The target was the type II toxin-antitoxin system MqsA family antitoxin.

Target sequence: MKCVICKNGETKPGRATVTLERQETTLVIKNVPAEVCANCGEEYVDEKAASRLLKTAEEVAQRGVQVDVRSYEAA

Starting minibinder: SESKEKMEKAFKELLKIAAKFAKGTSEEAKELLEEAKEFLKEAKENGLSEEDFREKMKFFTTKILKILKRN

Every structure and every change in binding described here was predicted by computation, not measured.

The first trial made the substitution E55->R, and the binder was expected to bind about as avidly as the baseline, our starting design. In the binder's third helix, glutamate had only grazed target V4, while arginine lay against both M1 and V4. The extra contact brought no evident benefit, so we kept glutamate.

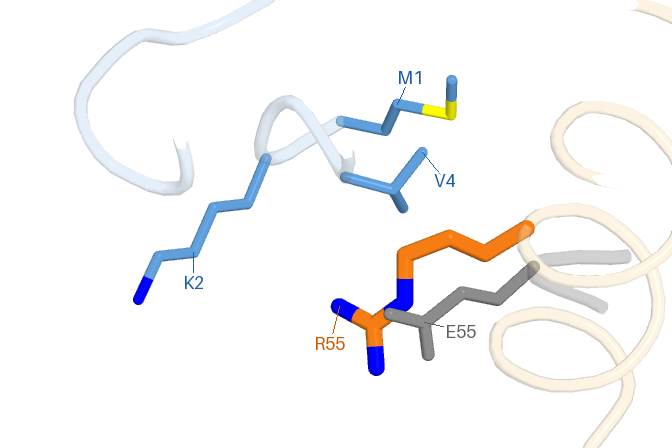
Here is E55->R, with the old side chain in gray, the new one in orange, and target M1, K2 and V4 in blue. Throughout, dashed lines are the polar contacts of just the one model drawn; only those that persist from model to model count as bonds in the text.

Carrying K69->H, the binder was essentially unchanged in predicted binding. Near the end of the third helix, histidine rested on target T19 just as lysine had, suggesting that this contact did not need a full positive charge. The baseline stood.

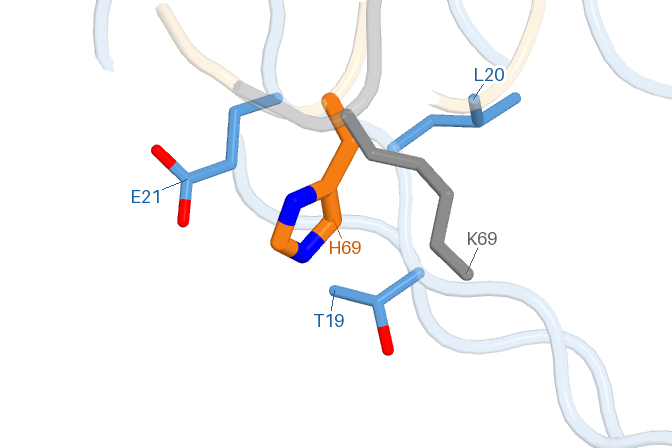
K69->H is shown beside target T19, L20 and E21.

For K20->F with K66->H, the computed verdict was much worse binding. Binder K20, in the first helix, had no steady partner, while K66 had formed a salt bridge with target E42. The variant could not be placed reliably on the target. Removing that charge may have contributed, but neither substitution was tested alone, and both were dropped.

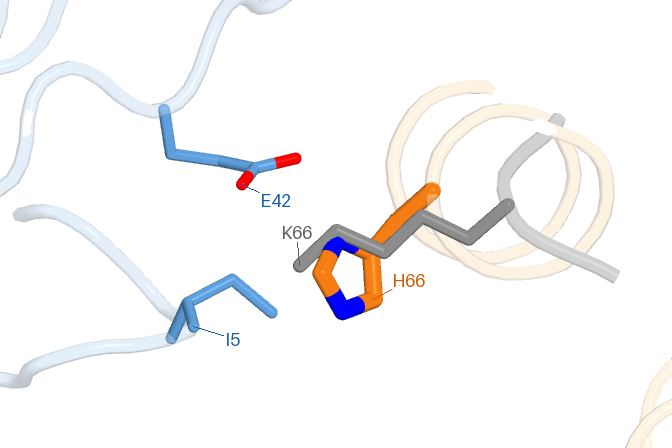
K66->H is shown with target I5 and E42.

With K20->V, the binder was expected to hold the target about as tightly as the baseline. Valine brushed target R22, where lysine had made no lasting contact, and binder E55 settled against target V4. Position 20 seemed peripheral, and lysine stayed.

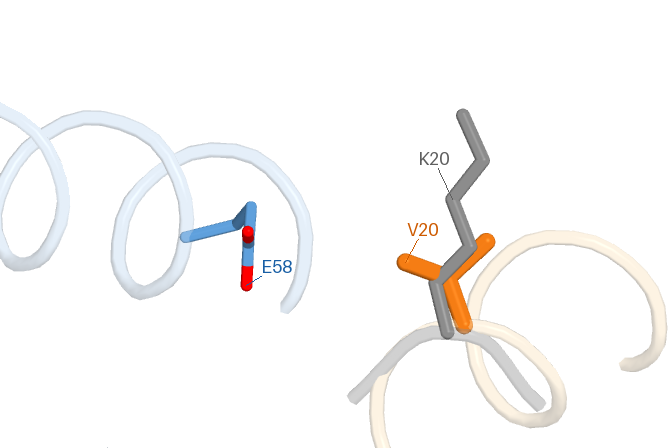
K20->V appears with target E58.

Carrying A22->V and L65->K, the binder was severely impaired in predicted binding. Binder A22 had made no steady contact, but L65 had nestled against target V45, A50 and L54. No trustworthy bound arrangement emerged for the variant. Burying a charge in that hydrophobic patch was a plausible cause, although the valine could also have mattered. We kept neither.

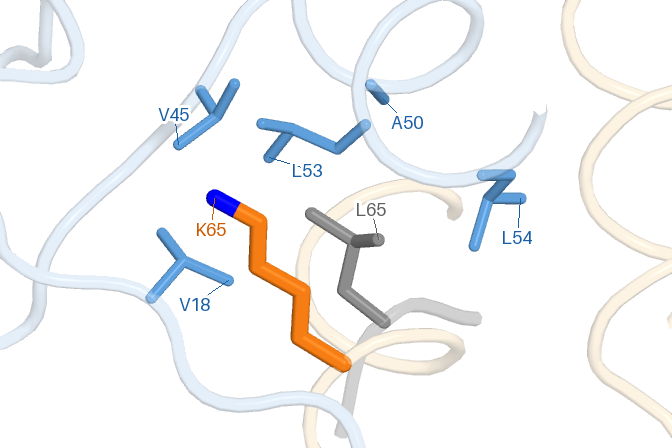
L65->K is overlaid on the earlier design's pose, among target V18, V45, A50, L53 and L54.

For T62->S with K69->Q, the computed verdict was improved binding. Serine retained threonine's contact with target Y44 and added hydrogen bonds to target E42 and the backbone of E43. Where lysine had leaned on target T19, glutamine hydrogen-bonded to its backbone and touched V18. Binder E55 gained contact with target V4, while binder L65 lost target L54. The new hydrogen bonds may have helped, though neither substitution could take sole credit. The pair entered the baseline.

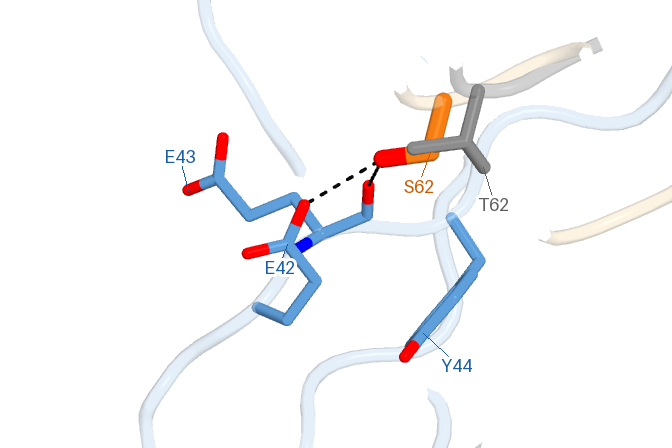
T62->S is shown against target E42, E43 and Y44.

The binder with F11->V was expected to bind far less avidly than this new baseline. The first-helix phenylalanine had rested against target E47, and with valine there was no dependable placement of the binder. The large ring may have supported the interface or the binder's own fold, and it stayed.

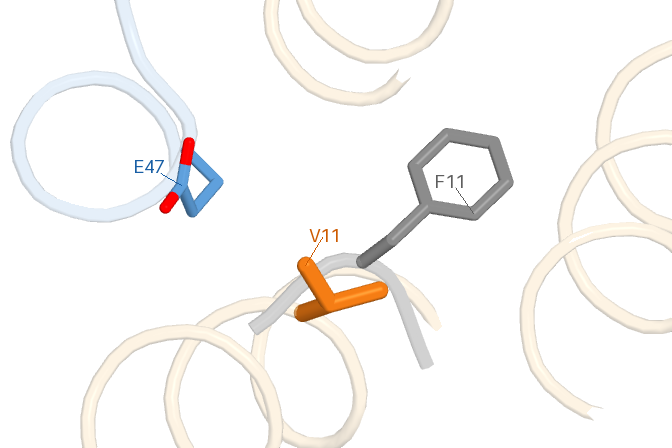
F11->V appears beside target E47.

Carrying F21->Y, the binder improved in predicted binding. This first-helix ring kept its contacts with target R22, L54 and A57, and the backbone hydrogen bond to R22 survived, though contact with L20 did not. Elsewhere, binder R54 reached target M1 and binder K58 reached target Y44 and E47, while binder F11 eased away from target E47 and binder Q69 lost its hydrogen bond. The added hydroxyl had no evident partner, so any benefit may have been indirect. Tyrosine was carried forward.

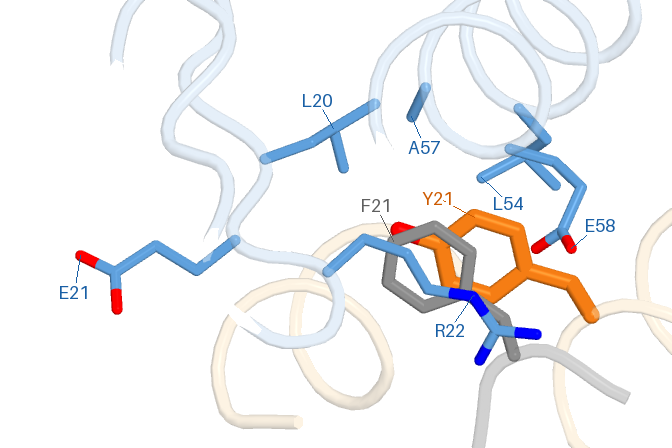
F21->Y is shown among target L20, R22, L54 and A57.

When F11->V was tried on this baseline, the computed verdict was much worse binding. Phenylalanine now only skimmed target E47, yet valine again left the binding mode uncertain. That pointed toward a structural role within the binder, and phenylalanine remained.

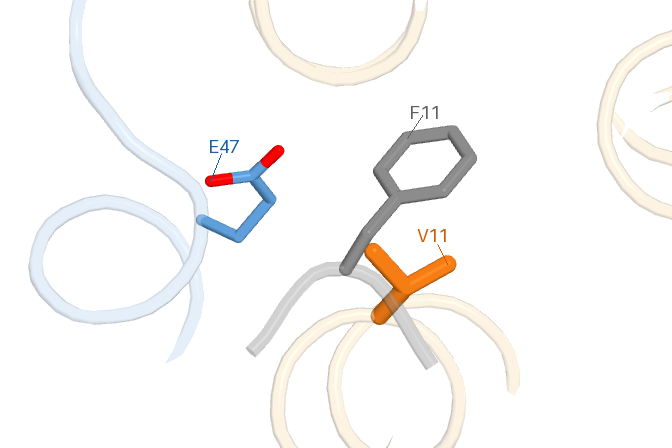
F11->V is drawn with target E47.

With K58->M, the binder was expected to bind less avidly than the baseline. Methionine preserved this third-helix position's contacts with target M1 and Y44, but lost both the contact and the salt bridge with E47. Binder T61 also lost its hydrogen bond to that glutamate, and binder R54 left target M1. A neutral chain apparently could not replace lysine beside this acid, so we kept lysine.

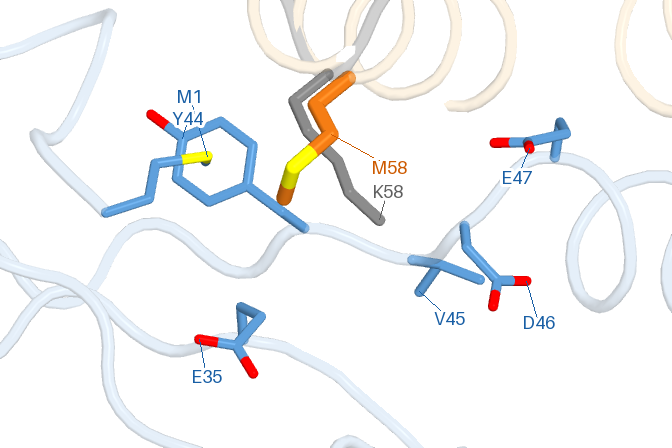
K58->M is shown near target M1, Y44 and E47.

Carrying Q69->R, the binder was impaired in predicted binding. Both side chains made only glancing contact around target T19, L20 and E21, so the local picture explained little. Farther away, target E47 lost packing from binder K58 and T61 while regaining binder F11, hinting at a shifted fit. Glutamine stayed.

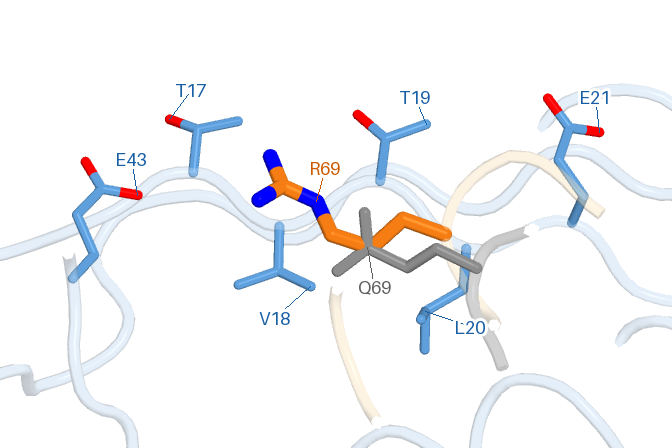
Q69->R appears alongside target V18, T19, L20 and E21.

For E55->S with K58->R, the computed verdict was worse binding. Serine scarcely reached target V4, which glutamate had contacted. Arginine kept the salt bridge to target E47 and the contact with M1, but lay against D46 instead of Y44 and E47. Binder T61 lost its hold on target E47, as did binder R54 on target M1. Preserving the bridge was apparently insufficient, though either substitution could have been responsible. Both were discarded.

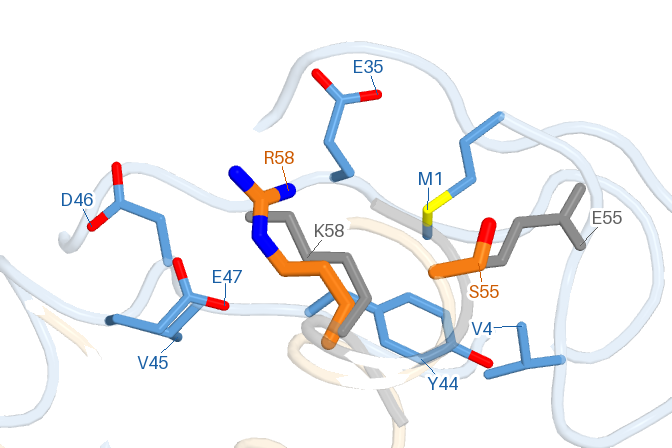
K58->R and E55->S are shown with target M1, V4, Y44, D46 and E47.

The binder with K66->E was expected to hold the target less tightly than the baseline. The salt bridge to target E42 gave way to two neighboring negative charges, and binder K58 lost contact with target Y44. Repulsion was the likely explanation, and lysine remained.

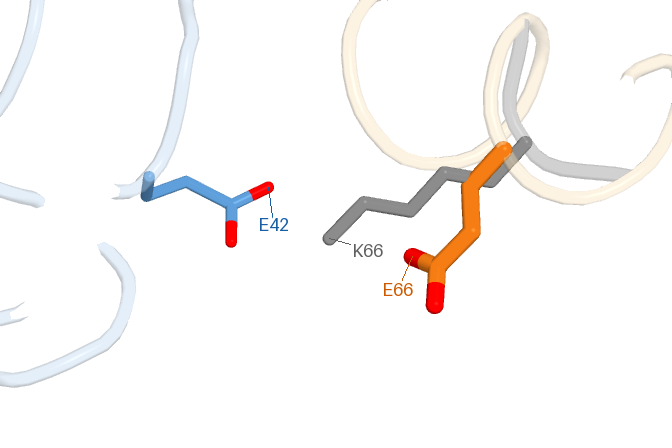
K66->E is drawn beside target E42.

Carrying L14->F, the binder improved in predicted binding. This first-helix leucine had contacted target E47 and A50, with a backbone hydrogen bond to S51. Phenylalanine instead lay across target A50 and L54, while binder L65 gave up its contact with that alanine. The broader ring probably suited this hydrophobic face of the target helix better, and it joined the baseline.

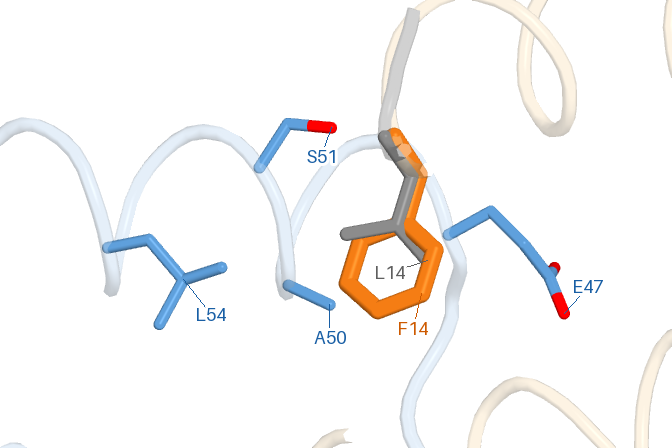
L14->F is shown against target E47, A50, S51 and L54.

For F11->V in this setting, the computed verdict was again much worse binding. This time valine sat against target E47, which phenylalanine had hardly reached. However, binder F14 slid from target L54 to E47, binder M57 lost target E47, and binder R54 lost a salt bridge to target E35. The ring at position 11 seemed to hold other residues in place, so it stayed.

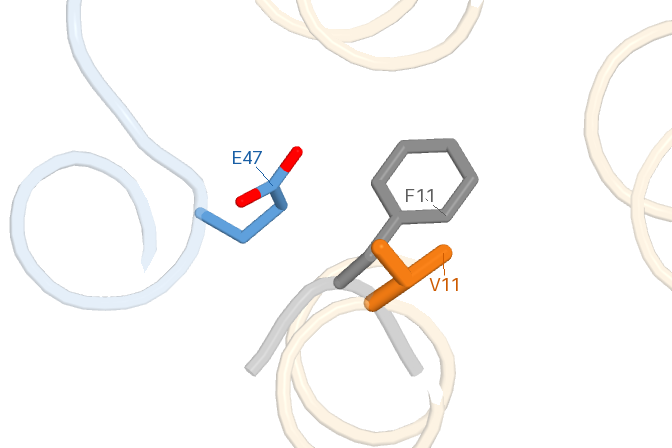
F11->V is pictured next to target E47.

With the reversal Y21->F, the binder was expected to bind about as avidly as the baseline. Phenylalanine retained tyrosine's contacts and added target L20. Binder Q69 recovered its hydrogen bond to the backbone of target T19, while binder R54 lost target M1 and E35. Such exchanges may have balanced out, and tyrosine's earlier advantage seemed to depend on its surroundings. The baseline kept tyrosine.

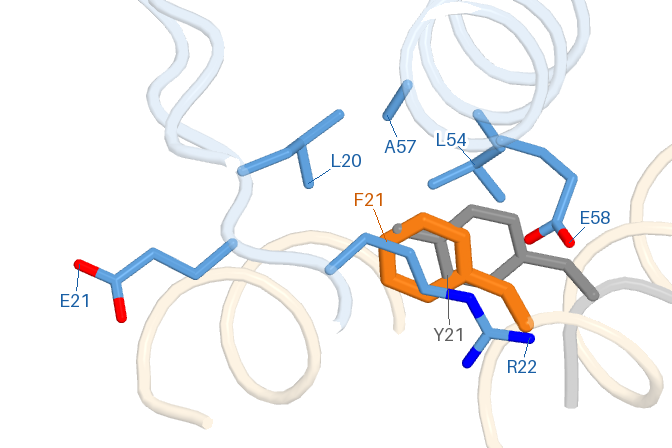
Y21->F appears among target L20, R22, L54 and A57.

Carrying A10->S and N71->Q, the binder was impaired in predicted binding. In the first helix, alanine had just brushed target E47, whereas serine hydrogen-bonded to it and also contacted K48. At the binder's tail, asparagine had grazed target E21 and R22, and glutamine grazed only E21. Meanwhile, binder F14 moved off target L54, and binder R54 lost target M1 and E35. Those losses may have outweighed the new bond, but the substitutions were not separated. Neither was kept.

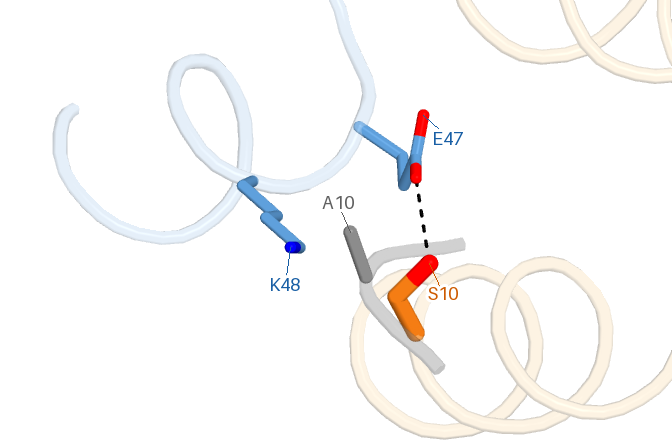
A10->S is shown with target E47 and K48.

For L65->I, the computed verdict was much worse binding. Leucine had rested on target V45, whereas isoleucine met A50 and L54. Binder Q69 traded contact with target L20 for a hydrogen bond to the backbone of T19. Isoleucine branches closer to the backbone, and that shape may have fitted poorly here despite being similarly hydrophobic. Leucine stayed.

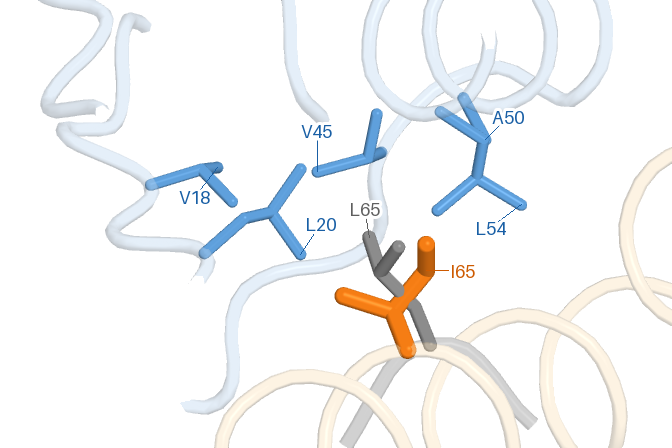
L65->I is drawn among target V18, L20, V45, A50 and L54.

The best design overall carried L14->F, F21->Y, T62->S and K69->Q. It was predicted to bind far better than the starting design, with a confidently modelled interface.

Final sequence: SESKEKMEKAFKEFLKIAAKYAKGTSEEAKELLEEAKEFLKEAKENGLSEEDFREKMKFFTSKILKILQRN

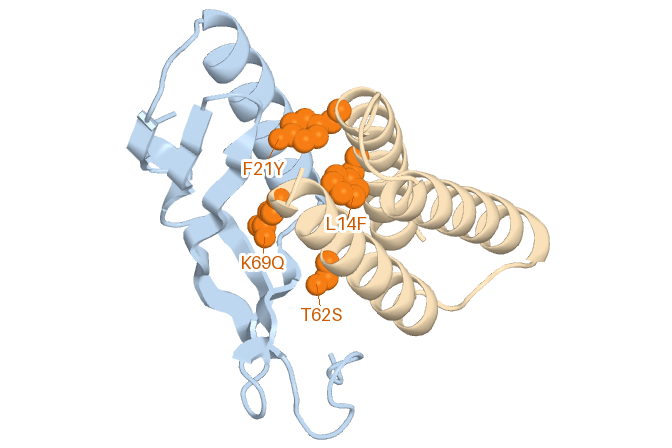
The whole final complex is shown with the target in pale blue, the binder in pale orange, and the side chains changed from the start as orange spheres.

So what did this target want? On the binder's first helix, the predictions favored large hydrophobic side chains around target L54: phenylalanine at 14, the unvaried isoleucine at 17, and either tyrosine or phenylalanine at 21, which also met target R22 and A57.

On the third helix, they favored leucine at 65 against target V45, and lysines at 58 and 66 facing target E47 and E42, respectively. Serine at 62 and glutamine at 69 were favored as a pair. Binder R54, M57, F59, T61 and L68 also lined the interface but were never varied, while position 55 tolerated either charge.

The predictions argued most strongly against shrinking binder F11 to valine, however little target it touched, and against isoleucine at 65. They also disfavored methionine at 58, an acid at 66 and arginine at 69. A new contact alone was no guarantee of improvement, especially when established ones were lost elsewhere.